Computed Substitution Series for a Minibinder Against a DUF4265 Domain-Containing Protein

The target was a DUF4265 domain-containing protein from Burkholderiales, and the sequence used may be one domain of it: MHLLLRLGERDGKPDYESVHVEPIAGNRFRVLYSPGFAYGVAAGDELEVDEEGRYRVVARAGNLSVRLLCGSGVADIEQSLTEQIERIGGRLDGQVRAGLAYTIPLSVGRDVIGQLFAKAKQENPSALWEYGNVYDEDGKLMEWLRSEA
The binder was a 77-residue minibinder, and the series began from this sequence: DKEEELKEMLEKLEKIDVEDEEDFKILIEIFVKFMSILGVSPDEDIDDFFDFDDDDVSNYFLLWLIRFVKLALKKLQ

Predicted starting complex, target first:
Amino acid sequence: MHLLLRLGERDGKPDYESVHVEPIAGNRFRVLYSPGFAYGVAAGDELEVDEEGRYRVVARAGNLSVRLLCGSGVADIEQSLTEQIERIGGRLDGQVRAGLAYTIPLSVGRDVIGQLFAKAKQENPSALWEYGNVYDEDGKLMEWLRSEA
Amino acid sequence: DKEEELKEMLEKLEKIDVEDEEDFKILIEIFVKFMSILGVSPDEDIDDFFDFDDDDVSNYFLLWLIRFVKLALKKLQ
């Protein structure tokens, strides 16, 4: 099923992203595919979602969300990048004209993932990429990743 | 001053409401200016790349551009 997750507000108006979810019970849902914009979430995570689409992660599945955005479009990037991601155990979860959303197991390691996306950026200088669930709004490692220093 | 230009751009993007084709053209103009600030020459056919009639494209393009501008601001700070 699809569920509207609230991304935040612009000029007092909320923005939403339609995400693919599996209902669990009551107001709890499992994310099936890593979102393109909703932050702090990856495929497999369990959410509590209120009637306004505000969400919080209540259980982590151990996946990283990684997004690549390119203003000139992703059509010339997608096939090669997805093949490389699949070889390390990740997958493509979403595609729009200007963006790709990947799900990659945490066990792959952020150093390996970082090298792969750094290469993609070198080959496509106008591309930008980010983790969707690693850093908080202050740029600090999110709590679910700080279990061991 | 790149930081001031990006802050002004973000303020404009935070308030824009894309209701028609003219609003979308404003969004494309902002995108072209943003790419210029980054030192990247946009494709001359950029208008043809983005299809306003596709609701998913027009909505996600605005959100995508806001995210790009915010990321660029963080790198300057």
């Amino acid at each position: 099923m699809h569920l509207l997750l609230r991304l935040g507000e612009r000029d007092g108006k909320p923005d939403y992203e339609s995400v693919h979810v599996e209902p669990i019970a009551g107001n709890r849902f499992r994310v099936l595919y890593s979102p393109g914009f909703a932050y702090g979430v990856a495929a497999g995570d369990e959410l509590e979602v209120d009637e306004e689409g505000r969400y919080r992660v209540v259980a982590r599945a151990g996946n990283l969300s990684v997004r690549l955005l390119c203003g000139s479009g992703v059509a010339d990037i997608e096939q090669s990048l997805t093949e490389q991601i699949e070889r390390i155990g990740g997958r493509l979860d979403g595609q729009v004209r200007a963006g790709l959303a990947y799900t990659i197991p945490l066990s792959v390691g952020r150093d390996v993932i970082g090298q792969l996306f750094a290469k993609a950026k070198q080959e496509n200088p106008s591309a930008l990429w980010e983790y969707g669930n690693v850093y908080d709004e202050d740029g600090k490692l999110m709590e679910w990743l700080r279990s061991e220093a | 001053d790149k930081e001031e230009e990006l802050k002004e751009m973000l303020e404009k993007l935070e308030k824009i409401d894309v209701e028609d084709e003219e609003d979308f053209k404003i969004l494309i103009e902002i995108f072209v200016k943003f790419m210029s600030i980054l030192g990247v020459s946009p494709d001359e056919d950029i208008d043809d790349f983005f299809d306003f009639d596709d609701d998913d494209v027009s909505n996600y393009f605005l959100l995508w551009l806001i995210r790009f501008v915010k990321l660029a601001l963080k790198k300057l700070q």

The site was built mostly from target strands and the loops beside them. Its residues included Leu7, Arg10, Lys13 and Asp15 near the start of the chain, Phe37 in a loop, and a stretch from Arg67 through Leu69 to Gly71. Ala98, Ser126, Leu128 and Glu130 completed it. The surface was therefore mixed, with apolar patches bordered by charges of both signs. In the starting model, the binder's third helix supplied much of the contact through Tyr60, Leu62, Leu63, Trp64, Arg67 and Phe68, while loop residues such as Asp17, Val40 and Phe49 reached the edges. Every structure and every binding effect described here was computed, not measured, and any of them may be mistaken. Each candidate was compared with the working design, meaning the best design up to that point.

The first candidate carried p.Phe68Tyr, on helix 3 of the binder. It was inferior by the score, and the working design was kept. Phe68 had rested against target Leu69 and Leu128, whereas the tyrosine model was too uncertain for its contacts to be read. The added hydroxyl may have lacked a good polar partner in this context.

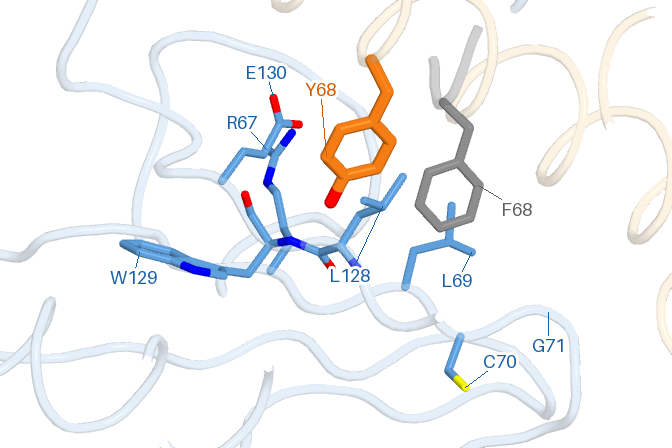
Close-up of p.Phe68Tyr, with the old side chain in gray, the new one in orange and target residues, including Leu69, Gly71 and Leu128, in blue. These views use one predicted model apiece and draw its polar contacts as dashes; the discussion ignores those that don't recur across predictions.

The next candidate combined p.Glu14Ile+p.Trp64Val, on helices 1 and 3. The pair was predicted to diminish binding and was not carried forward. Glu14 had only grazed target Glu9, Arg10 and Asp11, but Trp64 had covered Leu69, Gly71 and Ala98. Valine is far smaller than tryptophan and not aromatic, which may have left that surface poorly filled, although the two substitutions were not separated.

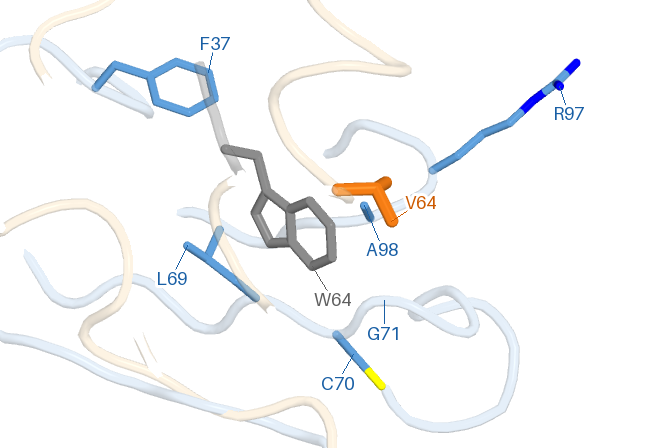
Close-up of p.Trp64Val, laid onto the earlier design's pose, near target Phe37, Leu69, Gly71 and Ala98.

Four substitutions followed together: p.Asp51Phe+p.Tyr60Met+p.Arg67Glu+p.Leu71Lys, the first in a loop and the others on helix 3. This candidate was expected to hurt binding, so the working design stood. Binder Arg67 had formed a salt bridge with target Glu130 while lying close to the like-charged target Arg67, and Tyr60 had packed against target Phe37. Glutamate would place a negative charge near Glu130, a plausible source of repulsion, but the set does not show which change mattered most.

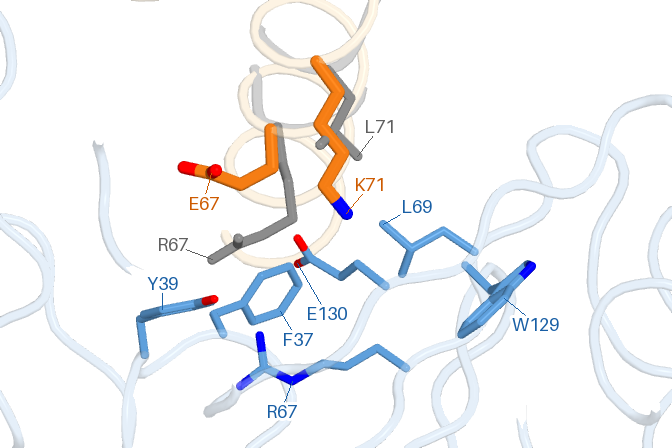
Close-up of p.Arg67Glu and p.Leu71Lys, laid onto the earlier design's pose, near target Phe37, Arg67, Leu69, Trp129 and Glu130.

The candidate p.Tyr60Leu+p.Arg67Ile placed two aliphatic side chains on helix 3. By the score it was inferior to the working design, which remained in place. The substitutions removed an aromatic ring from beside target Phe37 and the charged partner of Glu130. Isoleucine cannot replace a salt bridge or a side-chain hydrogen bond, which may have contributed, but no reliable new contacts were modelled.

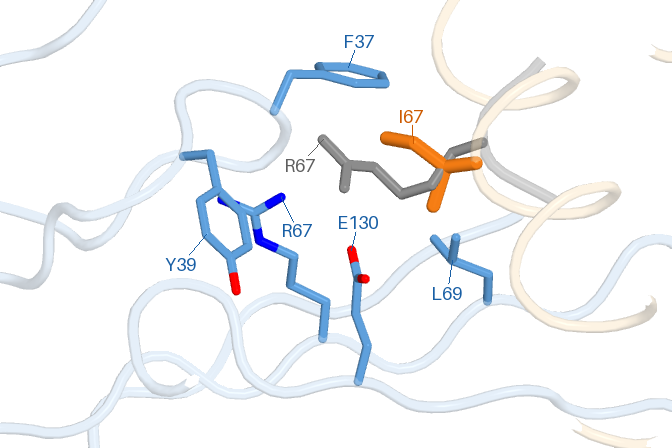
Close-up of p.Arg67Ile, near target Phe37, Arg67, Leu69 and Glu130.

Position 67 changed again in p.Phe52Val+p.Arg67Gln, paired with a loop substitution. This candidate was predicted to boost binding and became the working design. Residue 52 had no steady target contact before or after. The Gln67 side chain gave up the salt bridge with Glu130, but it hydrogen-bonded to the backbone of Gly36 and packed on Phe37 and Leu69. Removing a positive charge from beside target Arg67 may have helped. Leu71 also gained contact with Trp129, while Phe31, Phe49 and Trp64 each lost a contact, so the gain cannot be assigned to Gln67 alone.

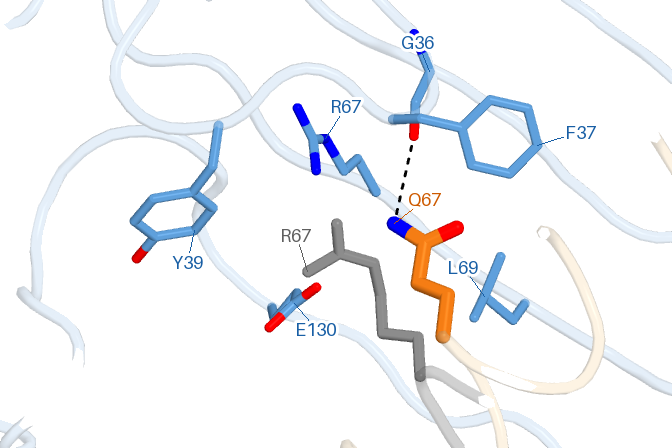
Close-up of p.Arg67Gln, near target Gly36, Phe37, Arg67, Leu69 and Glu130.

Against this new reference, p.Glu14Lys+p.Asp17Lys+p.Leu63Arg+p.Ile66Leu altered helix 1, the following loop and helix 3. It was far inferior by the score and was dropped. Leu63 had packed on target Asp15 and Phe37, and Asp17 had lain near Lys13. Lysine at position 17 would face a like charge there, a likely penalty, but four simultaneous changes leave the main cause open.

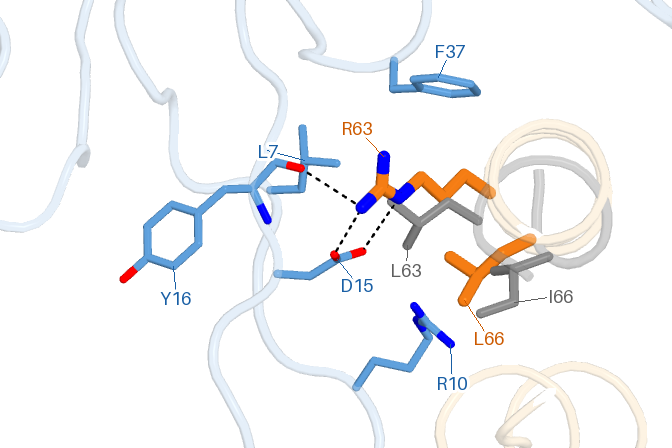
Close-up of p.Leu63Arg and p.Ile66Leu, near target Leu7, Arg10, Asp15, Tyr16 and Phe37.

Another set of four, p.Leu13Val+p.Glu14Asp+p.Tyr60Phe+p.Leu62Gln, spanned helices 1 and 3. It was expected to hurt binding badly, and the working design was retained. Leu13 and Glu14 had made only marginal contact, whereas Tyr60 had packed on Phe37 and Leu62 on Arg10. Glutamine offers a less apolar surface than leucine, which may have weakened the packing on Arg10; the loss of the Tyr60 hydroxyl could also have counted.

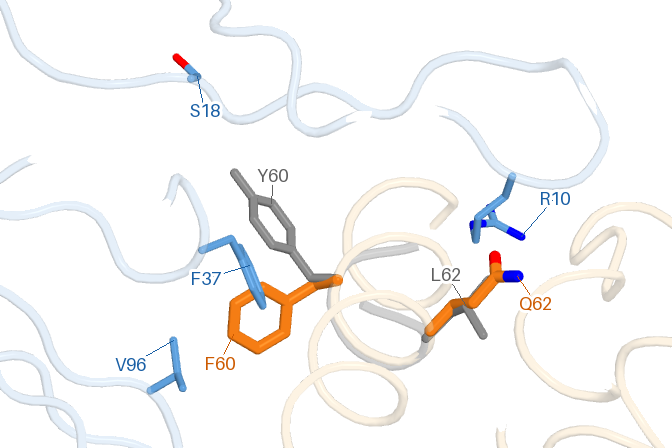
Close-up of p.Tyr60Phe and p.Leu62Gln, laid onto the earlier design's pose, near target Arg10, Ser18, Phe37 and Val96.

The candidate p.Trp64Tyr tested the helix 3 tryptophan alone. A large drop in binding was predicted, and tryptophan stayed. Its side chain had packed on target Phe37, Gly71 and Ala98 and hydrogen-bonded to the backbone of Ala98. Tyrosine is aromatic and polar too, but smaller, so it may not have met both demands; its pose was not dependable enough to tell.

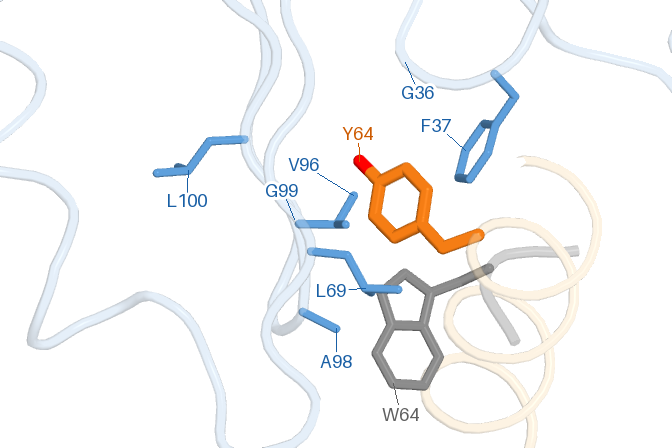
Close-up of p.Trp64Tyr, near target Phe37, Leu69, Ala98 and Gly99.

A single substitution, p.Gln67Asp, returned to the middle of helix 3. It was predicted to diminish binding, leaving glutamine in the working design. Gln67 had hydrogen-bonded to the Gly36 backbone and packed on Phe37 and Leu69. Aspartate is shorter and negatively charged, and nearby Glu130 may have made that charge unwelcome.

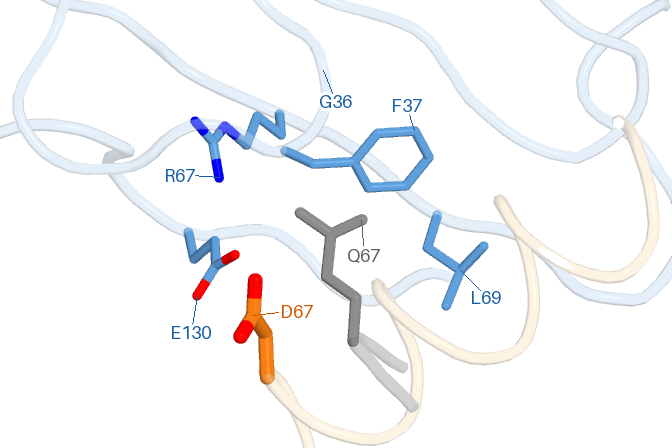
Close-up of p.Gln67Asp, near target Gly36, Phe37, Arg67, Leu69 and Glu130.

In p.Met35Phe+p.Leu62Met+p.Leu71Tyr+p.Ala72Val, one substitution fell on helix 2 and three on helix 3. The combination was far inferior by the score and was not adopted. Met35 had packed on Gly71, Leu62 on Arg10, and Leu71 on Leu128, Trp129 and Glu130. All four replacements were largely apolar, so altered size and shape may matter more than polarity here, but their separate effects are unknown.

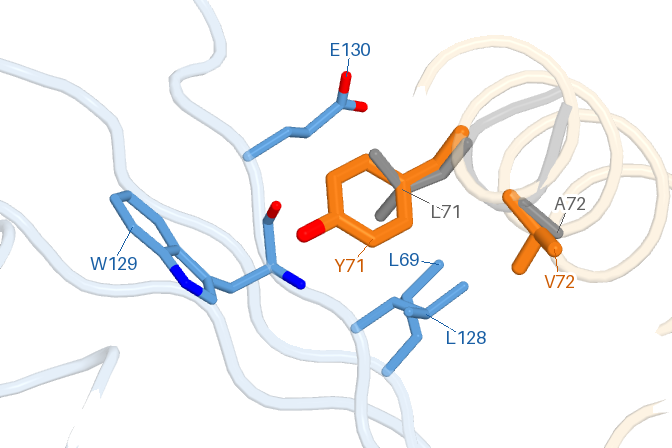
Close-up of p.Leu71Tyr and p.Ala72Val, laid onto the earlier design's pose, near target Leu69, Leu128, Trp129 and Glu130.

The candidate p.Val40Thr made one change in a binder loop. It was expected to hurt strongly, and valine was kept. Val40 had packed on target Ser126. Threonine is similar in size but more polar, which suggests that the apolar character of valine was useful, although the new contact could not be modelled with confidence.

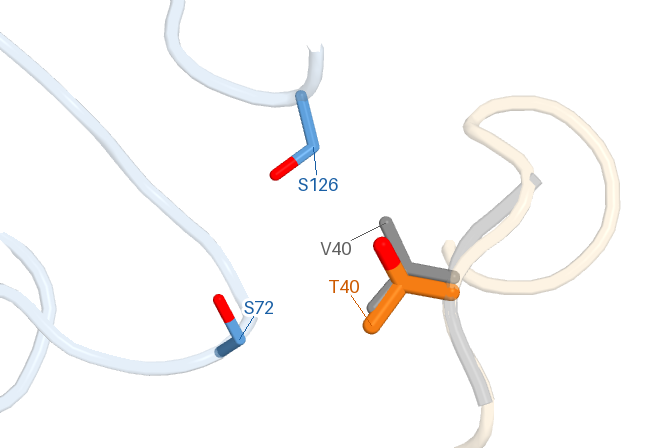
Close-up of p.Val40Thr, laid onto the earlier design's pose, near target Ser72 and Ser126.

Helices 1 and 3 were altered together in p.Leu13Val+p.Leu63Ile+p.Leu71Asn+p.Lys75Phe. Binding was predicted to diminish greatly, so none of the four was carried forward. Leu63 had packed on Asp15 and Phe37, and Leu71 on Leu128, Trp129 and Glu130; the other two sites were peripheral. Polar asparagine was probably a poor substitute for leucine at position 71, but the test did not isolate it.

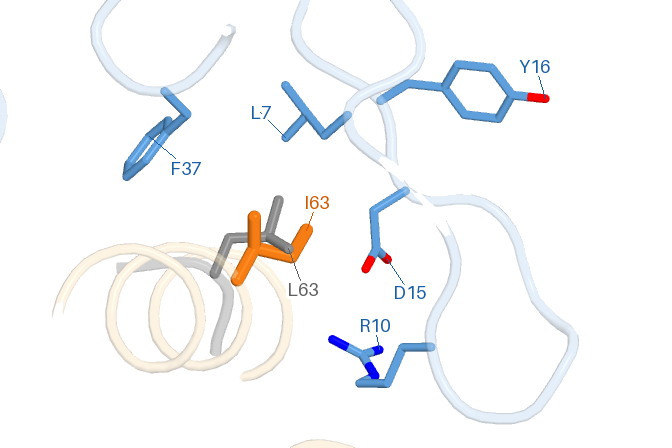
Close-up of p.Leu63Ile, near target Leu7, Arg10, Asp15, Tyr16 and Phe37.

The next candidate, p.Lys25Glu+p.Leu62Phe+p.Phe68Tyr+p.Lys75Gln, again placed tyrosine at position 68, now with three companions. It was far superior by the score and became the working design. Tyr68 kept its packing on Leu69, Cys70 and Leu128, added Gly71, and hydrogen-bonded through its side chain to the backbones of Gly71 and Ser126. Those partners may explain why the hydroxyl was tolerated here. Phe62 still packed on Arg10, residue 25 had no steady contact, and Gln75 stayed marginal. Leu63 gained Leu7 and Trp64 regained Leu69, while Gln67 lost its hydrogen bond to Gly36. Credit belongs to the set, since tyrosine alone had fared worse in the starting design.

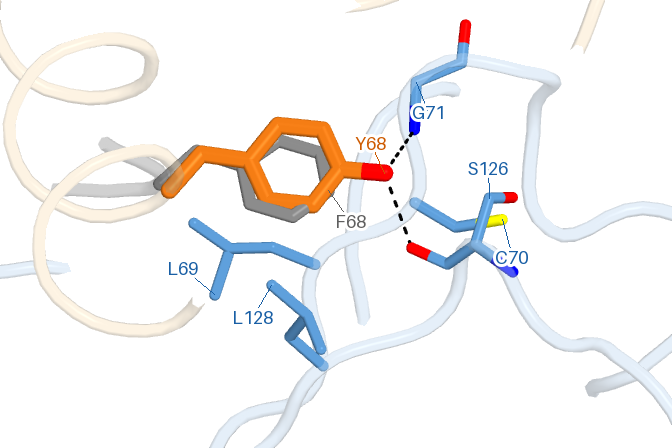
Close-up of p.Phe68Tyr, near target Leu69, Cys70, Gly71, Ser126 and Leu128.

Two neighbors on helix 3 were changed in p.Leu71Ile+p.Ala72Ile. The pair was expected to hurt binding severely, and the working design was unchanged. Ile71 kept the contacts with Leu128 and Glu130, and Ile72 even packed on Leu128. Tyr68, however, lost its packing on Gly71 and its hydrogen bond to that residue's backbone. The extra bulk at position 72 may have disturbed this neighboring contact.

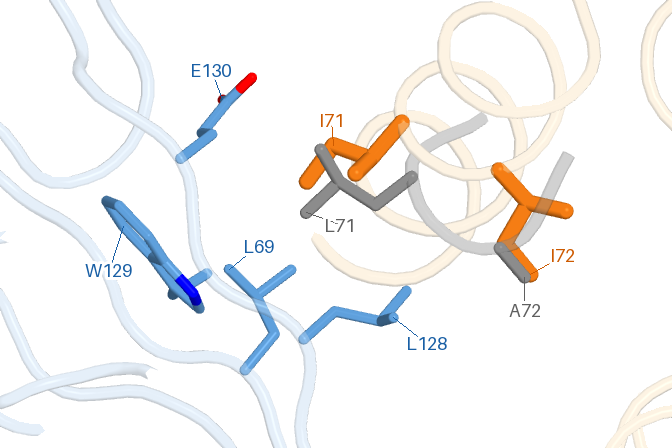
Close-up of p.Leu71Ile and p.Ala72Ile, near target Leu69, Leu128, Trp129 and Glu130.

The candidate p.Glu14Tyr+p.Tyr60Lys+p.Trp64Phe+p.Gln75Val touched helices 1 and 3. It was far inferior by the score and was set aside. Tyr60 had packed on Phe37 and hydrogen-bonded to the Ser18 backbone, but Lys60 only skimmed Phe37. Phe64 still packed on Phe37, Leu69 and Ala98, yet lost the contact with Gly71 and the hydrogen bond to Ala98. Phenylalanine has no polar group with which to replace that bond, a plausible part of the loss.

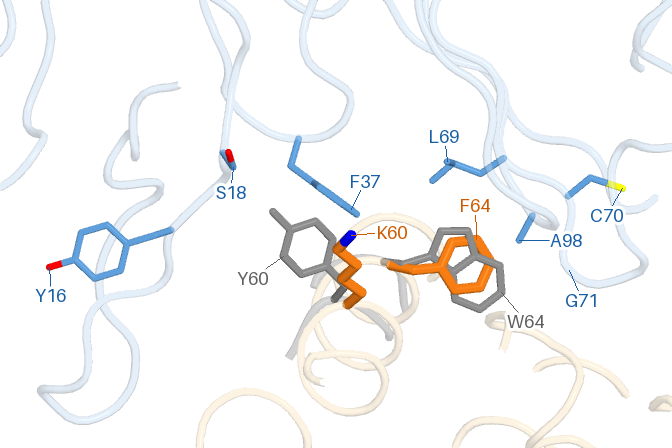
Close-up of p.Trp64Phe and p.Tyr60Lys, near target Tyr16, Ser18, Phe37, Leu69, Gly71 and Ala98.

Two smaller residues entered helix 3 in p.Tyr60Asn+p.Leu71Gly. Binding was predicted to fall sharply, and both original residues were retained. Tyr60 had held Phe37 and the Ser18 backbone, while Leu71 had packed on Leu128 and Glu130. Asparagine has no aromatic ring and glycine no side chain, so lost packing is a reasonable inference, though not one that separates the two.

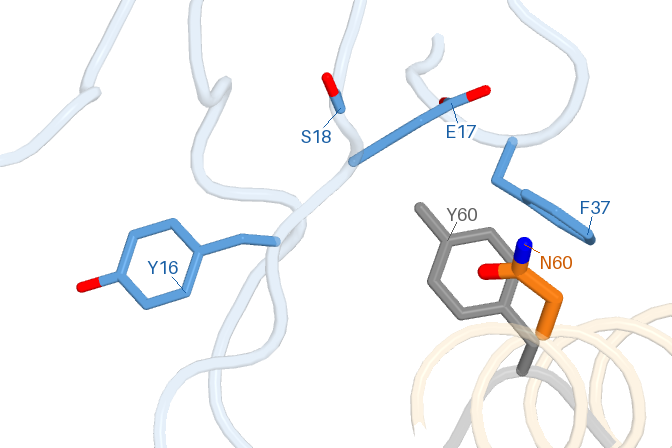
Close-up of p.Tyr60Asn, near target Tyr16, Glu17, Ser18 and Phe37.

The candidate p.Phe31Tyr changed one residue on helix 2. It was predicted to boost binding and was carried forward. Neither side chain had a steady target contact, so the interface does not explain the gain.

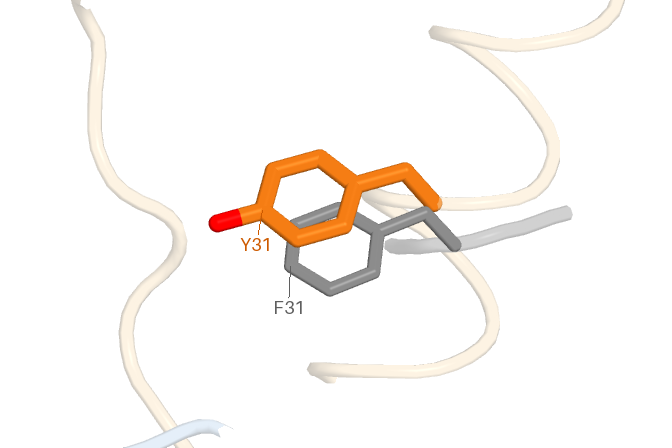
Close-up of p.Phe31Tyr, with no target residue close enough to be drawn.

That candidate was the best of the series, predicted to be far superior to the starting design, and its modelled interface was confident: DKEEELKEMLEKLEKIDVEDEEDFEILIEIYVKFMSILGVSPDEDIDDFFDVDDDDVSNYFFLWLIQYVKLALKQLQ

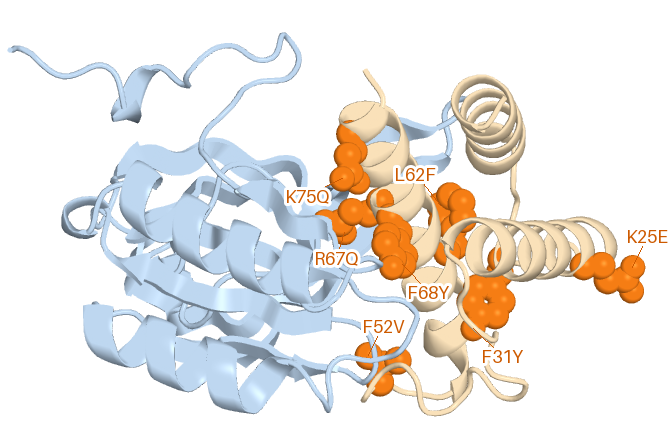
The whole final complex, with the target in pale blue, the binder in pale orange and the side chains that differ from the start shown as orange spheres.

Taken together, the predictions favor a binder that sets an apolar and aromatic helix face against this target, with polar groups where they can meet its backbone. Position 64 carried the clearest demand: tryptophan packed on Phe37, Gly71 and Ala98 and bonded to the Ala98 backbone, and tyrosine alone was much worse. Tyrosine was favored at position 60, where it met Phe37 and the Ser18 backbone, although every replacement there was tested with others. Leucine was likewise favored at positions 63 and 71, with the same reservation. At position 62, phenylalanine over Arg10 belonged to a successful set, while glutamine and methionine appeared only in unsuccessful ones.

Position 67 appeared to suit a neutral polar side chain. Glutamine was part of an improvement, and aspartate in its place was worse, so a negative charge near Glu130 is best avoided. Tyrosine at position 68 seemed to depend on its surroundings, being favored once its hydroxyl had backbone partners. In the loops, valine was preferred to threonine at position 40, and acidic residues suited the basic patches: in the final model Asp17 paired with Lys13, and Asp43 and Asp48 with Arg97. The predictions give little support to shrinking the large side chains of helix 3, or to adding bulk at position 72, though the latter was never tested alone. The benefit of tyrosine at position 31 remains unexplained by contacts and offers no general rule.